Mutation steps on a minibinder against a DUF4783 domain-containing protein

The target was a DUF4783 domain-containing protein from the Bacteroidota/Chlorobiota group.

Target sequence: MSVPKSLVVLLVIGIGGAPSVGRGQPADSTASGPGSTIEDTSAVARRVATAFAEGNARRLLTPSADRVEISLFGNRTFYSSSQAVYVLREFFRRHPSGRFAVGDVMEAGTSFFVRGEYEEARMARRHHVYVRLDQPQGKDLWNLHEVRIEHAAK

Starting binder: MPRRRRERREEEAEEALERFFDSLEQLLVKFYFMTPGISKKEFKEFLREVREFMREIREFFRRFARR

Co-folded model of the target and the binder:
Amino acid sequence: MSVPKSLVVLLVIGIGGAPSVGRGQPADSTASGPGSTIEDTSAVARRVATAFAEGNARRLLTPSADRVEISLFGNRTFYSSSQAVYVLREFFRRHPSGRFAVGDVMEAGTSFFVRGEYEEARMARRHHVYVRLDQPQGKDLWNLHEVRIEHAAK
Amino acid sequence: MPRRRRERREEEAEEALERFFDSLEQLLVKFYFMTPGISKKEFKEFLREVREFMREIREFFRRFARR
């Protein structure tokens, strides 16, 4: 586990090396019960999966951030929300949807991450897909912020 | 002396710290998703340790800000 330990060291160094002396647990409010967060993020994961399975750029990007990072096969660009719809519609037109399988999901900070595989209808080509959404504080909606699509190994 | 200005600076510092912590968590998860071969279980345990450490840092900064 060398890489995670290196990240912990970088975190300590980046904060200026002020180690905490107290190990007292603050008021430990593991707030939400386990059921409610899972149900919300399950709906978000279904939104992403359905959008990719149907090739529906509008569903994926409604709502989205004002600036959406899209990386298609190594070409990374930031788009407005309306431009992002056009870019992803063109992707789905060139790579018609066959199916999408969710591989992994994870919540971190205010973000929700989805990783999966997108399979084209005709050529059975597979692509690794990564999506990040953010839920602004005090809001119910998850805004799409980042889409990355890479070729899977043949 | 002016408590309003001190409270405002303390709030701004806490907001900046929270943005940094959120960005750090997002970076760690993005790294996990982009790097093949990392165990999900081990990464989740690591992330839990990072979150505990961040909680300790928040407590330290709150004590410092009160002075």

All structures and binding effects here were inferred by computation, not observed in experiments.

Step 1. Putting glutamate in place of the binder's Val29, leucine in place of Phe31 and tyrosine in place of Arg63 seemed to hurt predicted binding badly. No reliable pose emerged. Only Val29 had made steady contact, against target Met106, Ala108 and Phe113. A charge on that nonpolar patch was a plausible cause, though untested alone. The start remained the working design.

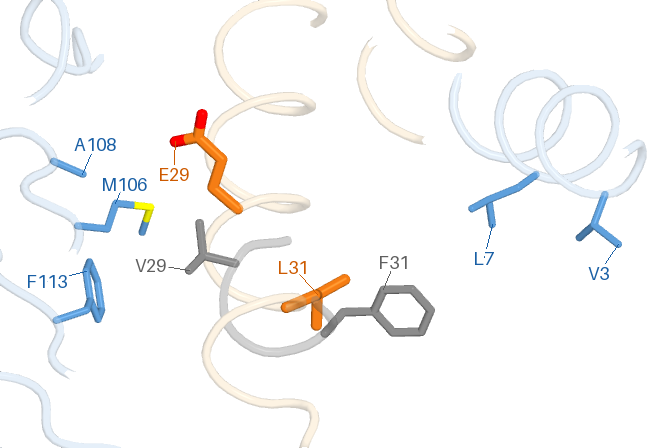
Glutamate at binder position 29 and leucine at 31 near target Met106, Ala108 and Phe113, with old side chains gray, new ones orange and target residues blue. Throughout, dashed lines are the polar contacts of just the one model drawn; the discussion ignores those that don't recur across predictions.

Step 2. In this model, phenylalanine in place of Tyr32, glycine in place of Met34 and tyrosine in place of Phe46 appeared to leave the binder worse at binding. The pose became uncertain, and the set was dropped. Tyr32 had hydrogen-bonded to target Asp104, which phenylalanine's ring cannot do, and Met34 had covered target Tyr130 and Arg148. Either loss could have mattered; Phe46 had made no steady contact.

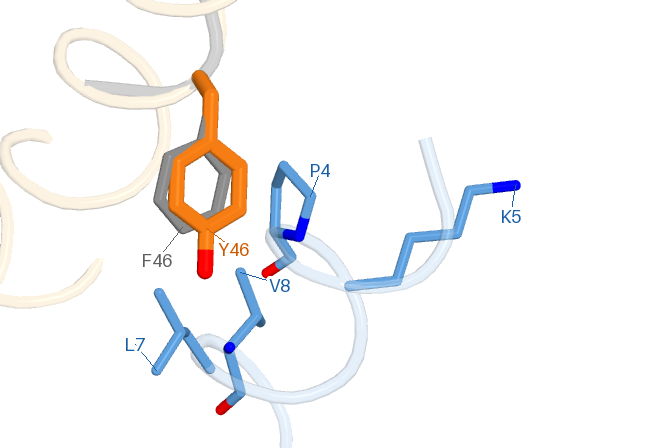
Tyrosine in place of binder Phe46, with target Pro4, Lys5, Leu7 and Val8.

Step 3. Per the model, glutamate in place of Gln26 probably enhanced recognition of the target. This first-helix position kept its hydrogen bond to target Ser111 and its packing on Ser111 and Phe113, and added a bond to the Thr110 backbone. A carboxylate accepts hydrogen bonds well, which may have outweighed repulsion from target Asp134. As the pose shifted, binder Tyr32 gained a backbone hydrogen bond with target Arg115, and binder Phe20 left target Ile15. This became the working design.

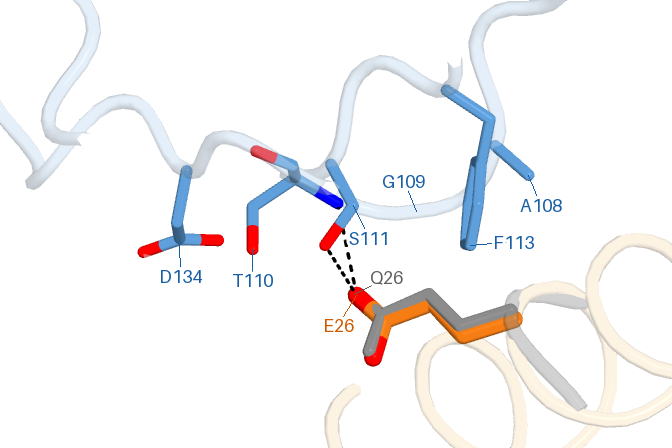
Glutamate in place of binder Gln26, with target Thr110, Ser111, Phe113 and Asp134.

Step 4. The predicted outcome of valine in place of Glu42 was no real change in binding. Neither residue steadily touched the target from this second-helix position, although the pose moved and binder Phe46 lost contact with target Leu11. The mutation was not kept.

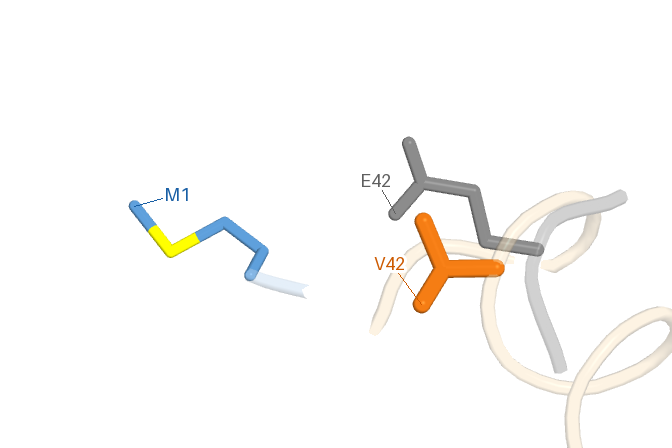
Valine in place of binder Glu42, with target Met1.

Step 5. With glycine in place of Phe33, the binder was expected to bind far less strongly. No dependable pose remained. Phe33 had lain across the target's strands, touching Asp104, Val105, Met106, Phe113, Val114, Arg115 and Tyr130, with a backbone hydrogen bond to Arg115. Glycine, which also weakens helices, presumably left that broad surface uncovered. Phe33 stayed.

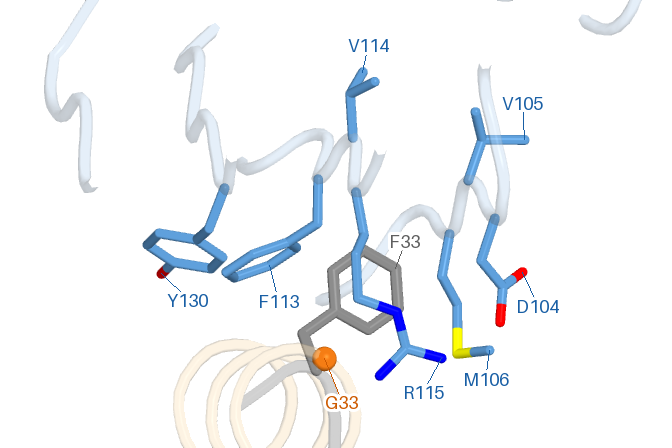
Glycine in place of binder Phe33, with target Met106, Phe113, Arg115 and Tyr130.

Step 6. Introducing tyrosine in place of Leu28, proline in place of Glu42 and histidine in place of Phe43 seemed to hurt predicted binding severely. The variant had no trustworthy pose and was discarded. Leu28 had rested on target Leu11, and Phe43 on target Met106. More polar side chains might suit those partners poorly, and proline could disrupt the second helix, but these effects were not separated.

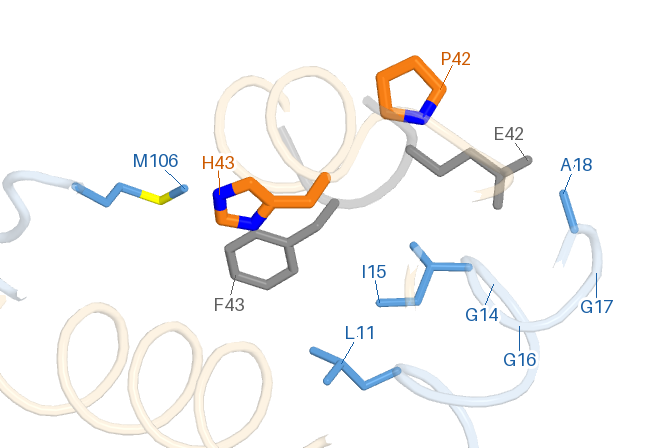
Histidine at binder position 43 and proline at 42, with target Leu11, Ile15 and Met106.

Step 7. In this model, phenylalanine in place of Val29 appeared to leave the binder much worse at binding. The pose could not be established. Although the ring was hydrophobic, it was probably too large for the space against target Met106, Ala108 and Phe113. Limited room could also have contributed to the glutamate result in step 1. The working design stood.

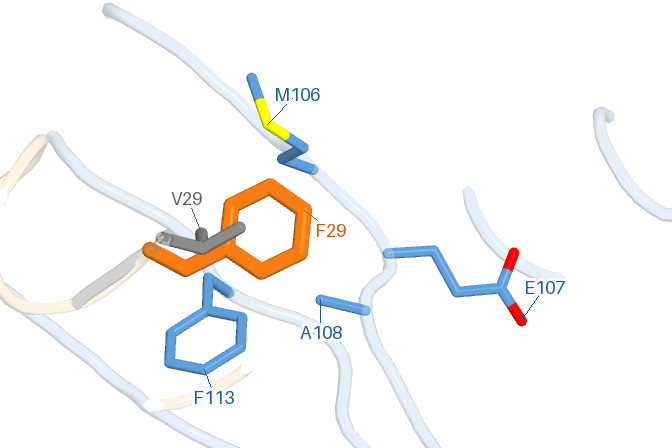
Phenylalanine in place of binder Val29, with target Met106, Ala108 and Phe113.

Step 8. Per the model, methionine in place of Glu25, phenylalanine in place of Lys30, tryptophan in place of Phe31 and leucine in place of Ile38 probably impaired recognition. The set gave no reliable pose and was dropped. Glu25 had hydrogen-bonded to the target's Gly109 backbone, and Lys30 had formed a salt bridge with target Glu146. Their nonpolar replacements could supply neither interaction, a likely cost. The other two positions had lacked steady contacts.

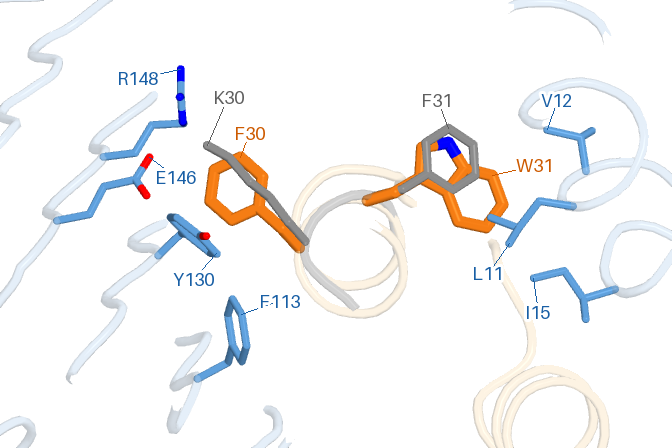
Phenylalanine at binder position 30 and tryptophan at 31, with target Phe113, Tyr130, Glu146 and Arg148.

Step 9. The predicted outcome of asparagine in place of Asp22, leucine in place of Met34 and glutamate in place of Phe53 was a gain in binding. Position 22 still lay against target Gly109, and neither residue at 53 made steady contact. In the working design Met34 had touched only target Arg148, whereas Leu34 also reached Tyr130. That wider coverage may have helped, though it was not isolated. The pose shifted, parting binder Phe46 from target Leu11. All three mutations entered the working design.

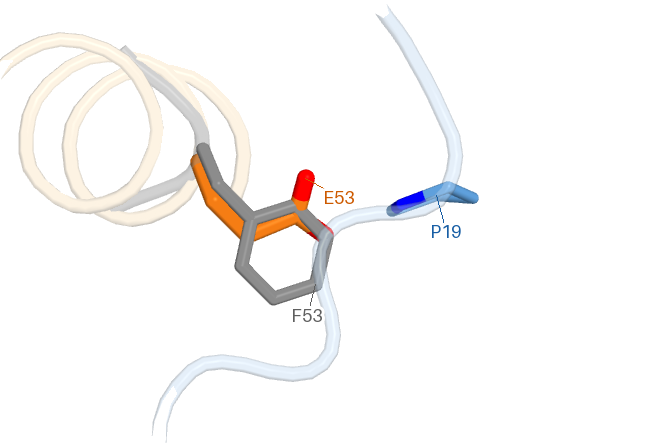
Glutamate in place of binder Phe53, with target Pro19.

Step 10. With tryptophan in place of Phe60, the binder was expected to bind about as strongly as before. Phe60 had made no steady contact, while the larger ring reached target Val3 and Pro4 in a shifted pose. Touching this terminal stretch apparently added little, and the mutation was set aside.

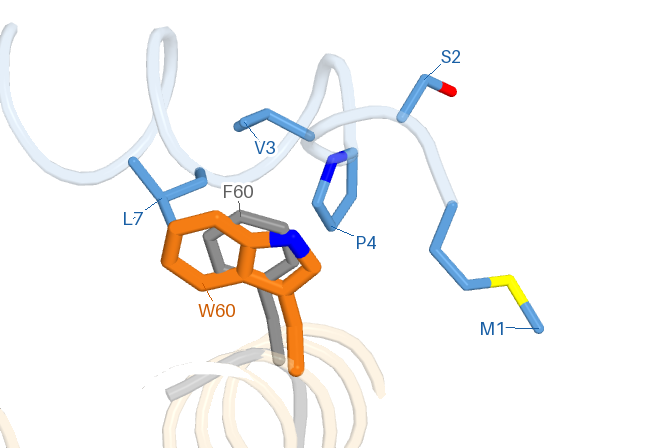
Tryptophan in place of binder Phe60, with target Val3 and Pro4.

Step 11. Putting threonine in place of Ala16, arginine in place of Lys40 and isoleucine in place of Leu47 seemed to do little to predicted binding. The pose moved, but Arg40 preserved lysine's salt bridge with target Asp104, as suited another positive side chain. Position 47 lost only a glancing contact with target Met106, and 16 still made no steady one. The set was not kept.

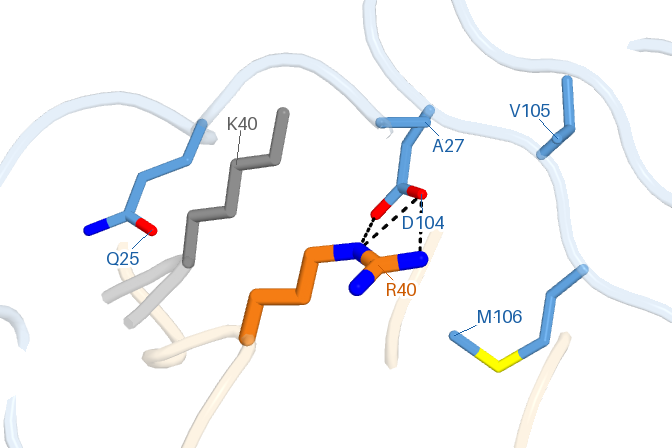
Arginine in place of binder Lys40, with target Asp104, Val105 and Met106.

Step 12. In this model, glycine in place of Leu27, alanine in place of Val29, arginine in place of Lys40 and tryptophan in place of Phe60 appeared to leave the binder better at binding. Ala29 touched only target Phe113, giving up Met106 and Ala108. Arg40 kept the bridge to target Asp104 and added a hydrogen bond to the Val105 backbone. Trp60 met target Pro4, and position 27 remained without steady contact.

In the shifted pose, binder Lys30 moved from target Tyr130 onto Phe113, which binder Glu26 left. Arg40 and Trp60 had brought no gain earlier, so the smaller residues may have let the helix settle differently, but no mutation could be credited individually. All four joined the working design.

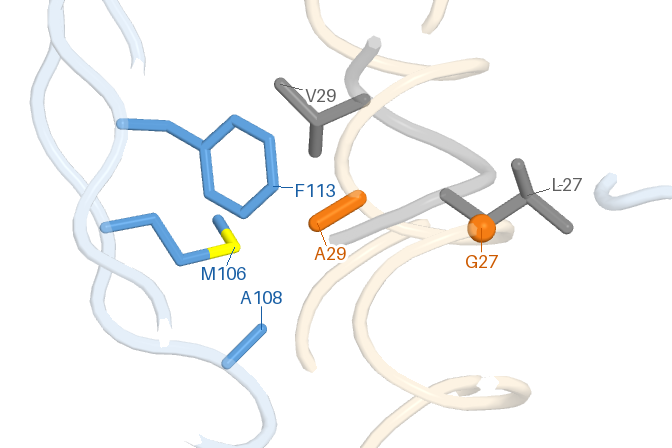
Alanine at binder position 29 and glycine at 27, with target Met106, Ala108 and Phe113.

Step 13. Per the model, serine in place of Glu26, proline in place of Leu34 and arginine in place of Glu53 probably impaired recognition severely. The set yielded no dependable pose and was discarded. Glu26 had hydrogen-bonded to target Thr110 and Ser111, which serine might be too short to reach. Proline could distort the helix where Leu34 had met target Tyr130 and Arg148. Glu53, by then bonded to target Ser6, was also lost.

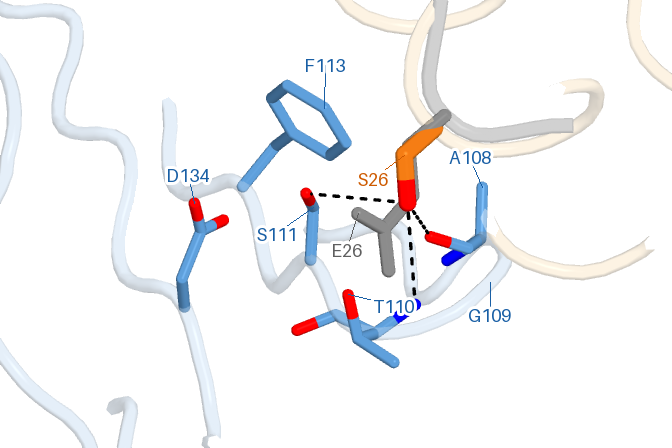
Serine in place of binder Glu26, with target Gly109, Thr110, Ser111 and Asp134.

Step 14. The predicted outcome of glutamine in place of Arg67 was essentially unchanged binding. Neither version of the binder's last residue steadily touched the target. The pose shifted and binder Tyr32 gained a hydrogen bond to target Arg115, without evident benefit. Arg67 stayed.

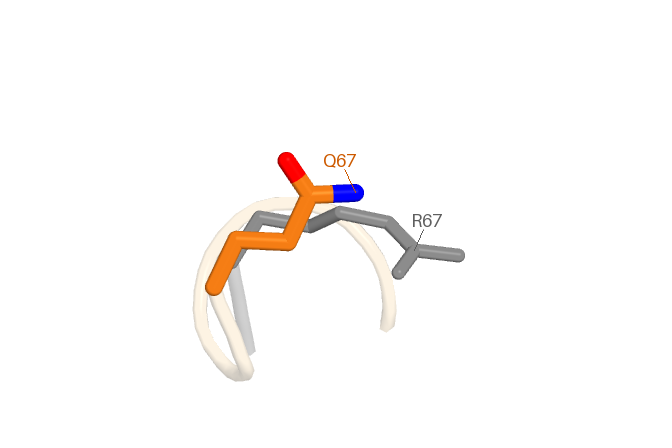
Glutamine in place of binder Arg67, with no target residue near enough to draw.

Step 15. With glutamine in place of Glu26, isoleucine in place of Tyr32, arginine in place of Phe33 and glutamine in place of Phe46, the binder was expected to bind far less strongly. No credible pose emerged, and the set was dropped. It reversed step 3 and removed the hydroxyl bonded to target Asp104, along with the ring resting on target Ile13. It also replaced Phe33's broad packing with a positive charge near target Arg115, a likely contributor given step 5.

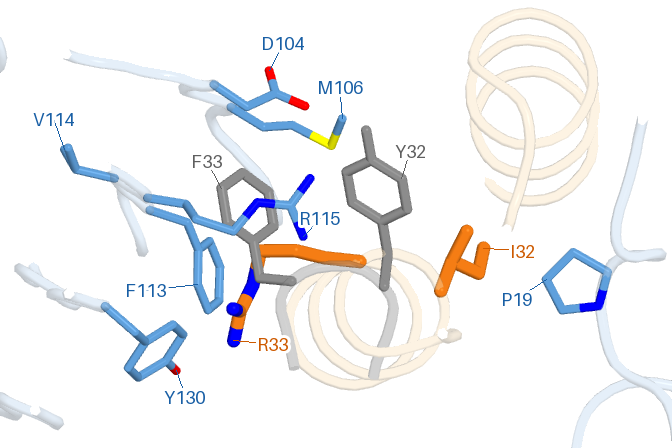
Arginine at binder position 33 and isoleucine at 32, with target Asp104, Met106, Phe113 and Arg115.

Step 16. Introducing alanine in place of Phe21, lysine in place of Glu25, glutamine in place of Glu26 and histidine in place of Lys30 seemed to hurt predicted binding greatly. The pose was unresolved. Phe21 had only grazed target Leu10, but the two glutamates had gripped the target's Gly109 to Ser111 turn, and mostly neutral histidine would poorly replace the salt bridge to target Glu146. These losses may have compounded. The working design stood.

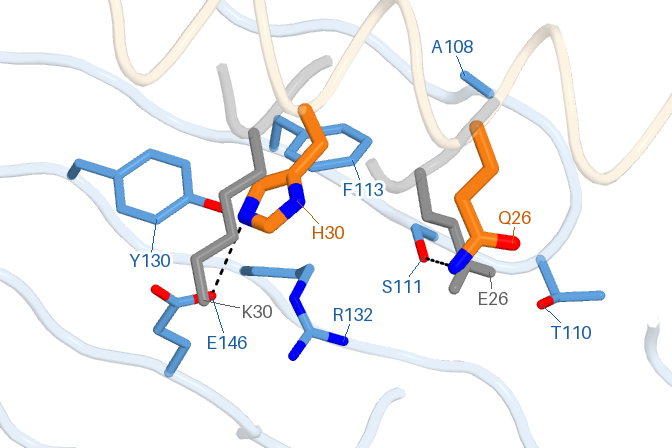
Glutamine at binder position 26 and histidine at 30, with target Thr110, Ser111, Phe113 and Glu146.

Step 17. In this model, arginine in place of Glu15, leucine in place of Ile38 and glutamate in place of Arg63 appeared to leave the binder no better or worse at binding. Both charge reversals fell at positions without steady contacts. Leu38, in the connecting loop, newly touched target Val21, while binder Phe31 reached target Ala18 and binder Tyr32 bonded to target Arg115. These additions brought no clear advantage and the set was not kept.

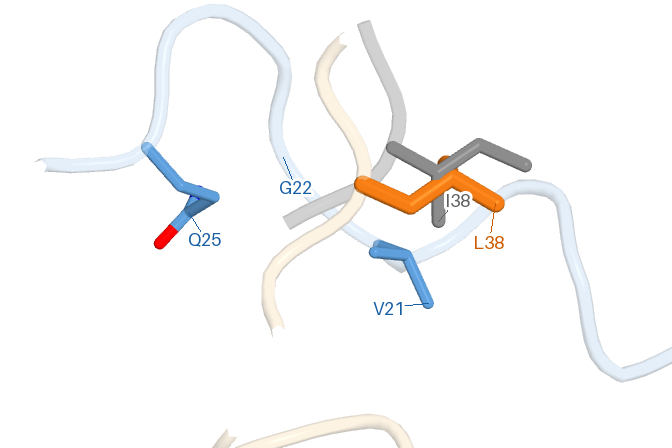
Leucine in place of binder Ile38, with target Val21, Gly22 and Gln25.

The best design was that of step 12, which also carried the mutations of steps 3 and 9. It had a confidently modelled interface and was predicted to bind far better than the start.

Final binder: MPRRRRERREEEAEEALERFFNSLEEGLAKFYFLTPGISRKEFKEFLREVREEMREIREWFRRFARR

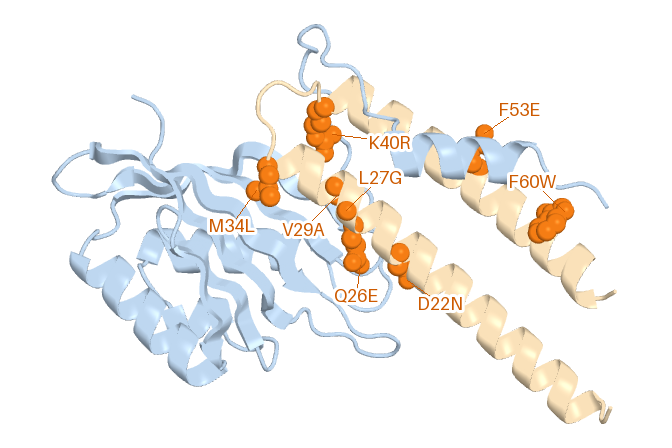
The final complex, with the target pale blue, the binder pale orange and side chains differing from the start as orange spheres.

The predictions favored a helix laid across the target's strands, centered on an aromatic ring at binder position 33 and a small side chain, alanine or valine, at 29 against target Phe113. Binder Leu34 covered target Tyr130 and Arg148, while binder Tyr32 and Phe43 flanked target Met106.

Around that center, they favored hydrogen-bond acceptors at binder positions 25 and 26 for the target's Gly109 to Ser111 turn, with glutamate preferred to glutamine at 26. The best design also offered Lys30 to target Glu146, and both Tyr32's hydroxyl and a positive residue at 40 to target Asp104. Most of these preferences rested on grouped mutations, and added contacts with the target's N-terminal region did not by themselves improve predicted binding.

The clearest things to avoid were removing the ring at binder position 33 and adding bulk at 29. Charge at 29 or 33, proline within the helices and loss of the polar contacts at 25, 26 and 30 were also disfavored, though seen only in combination.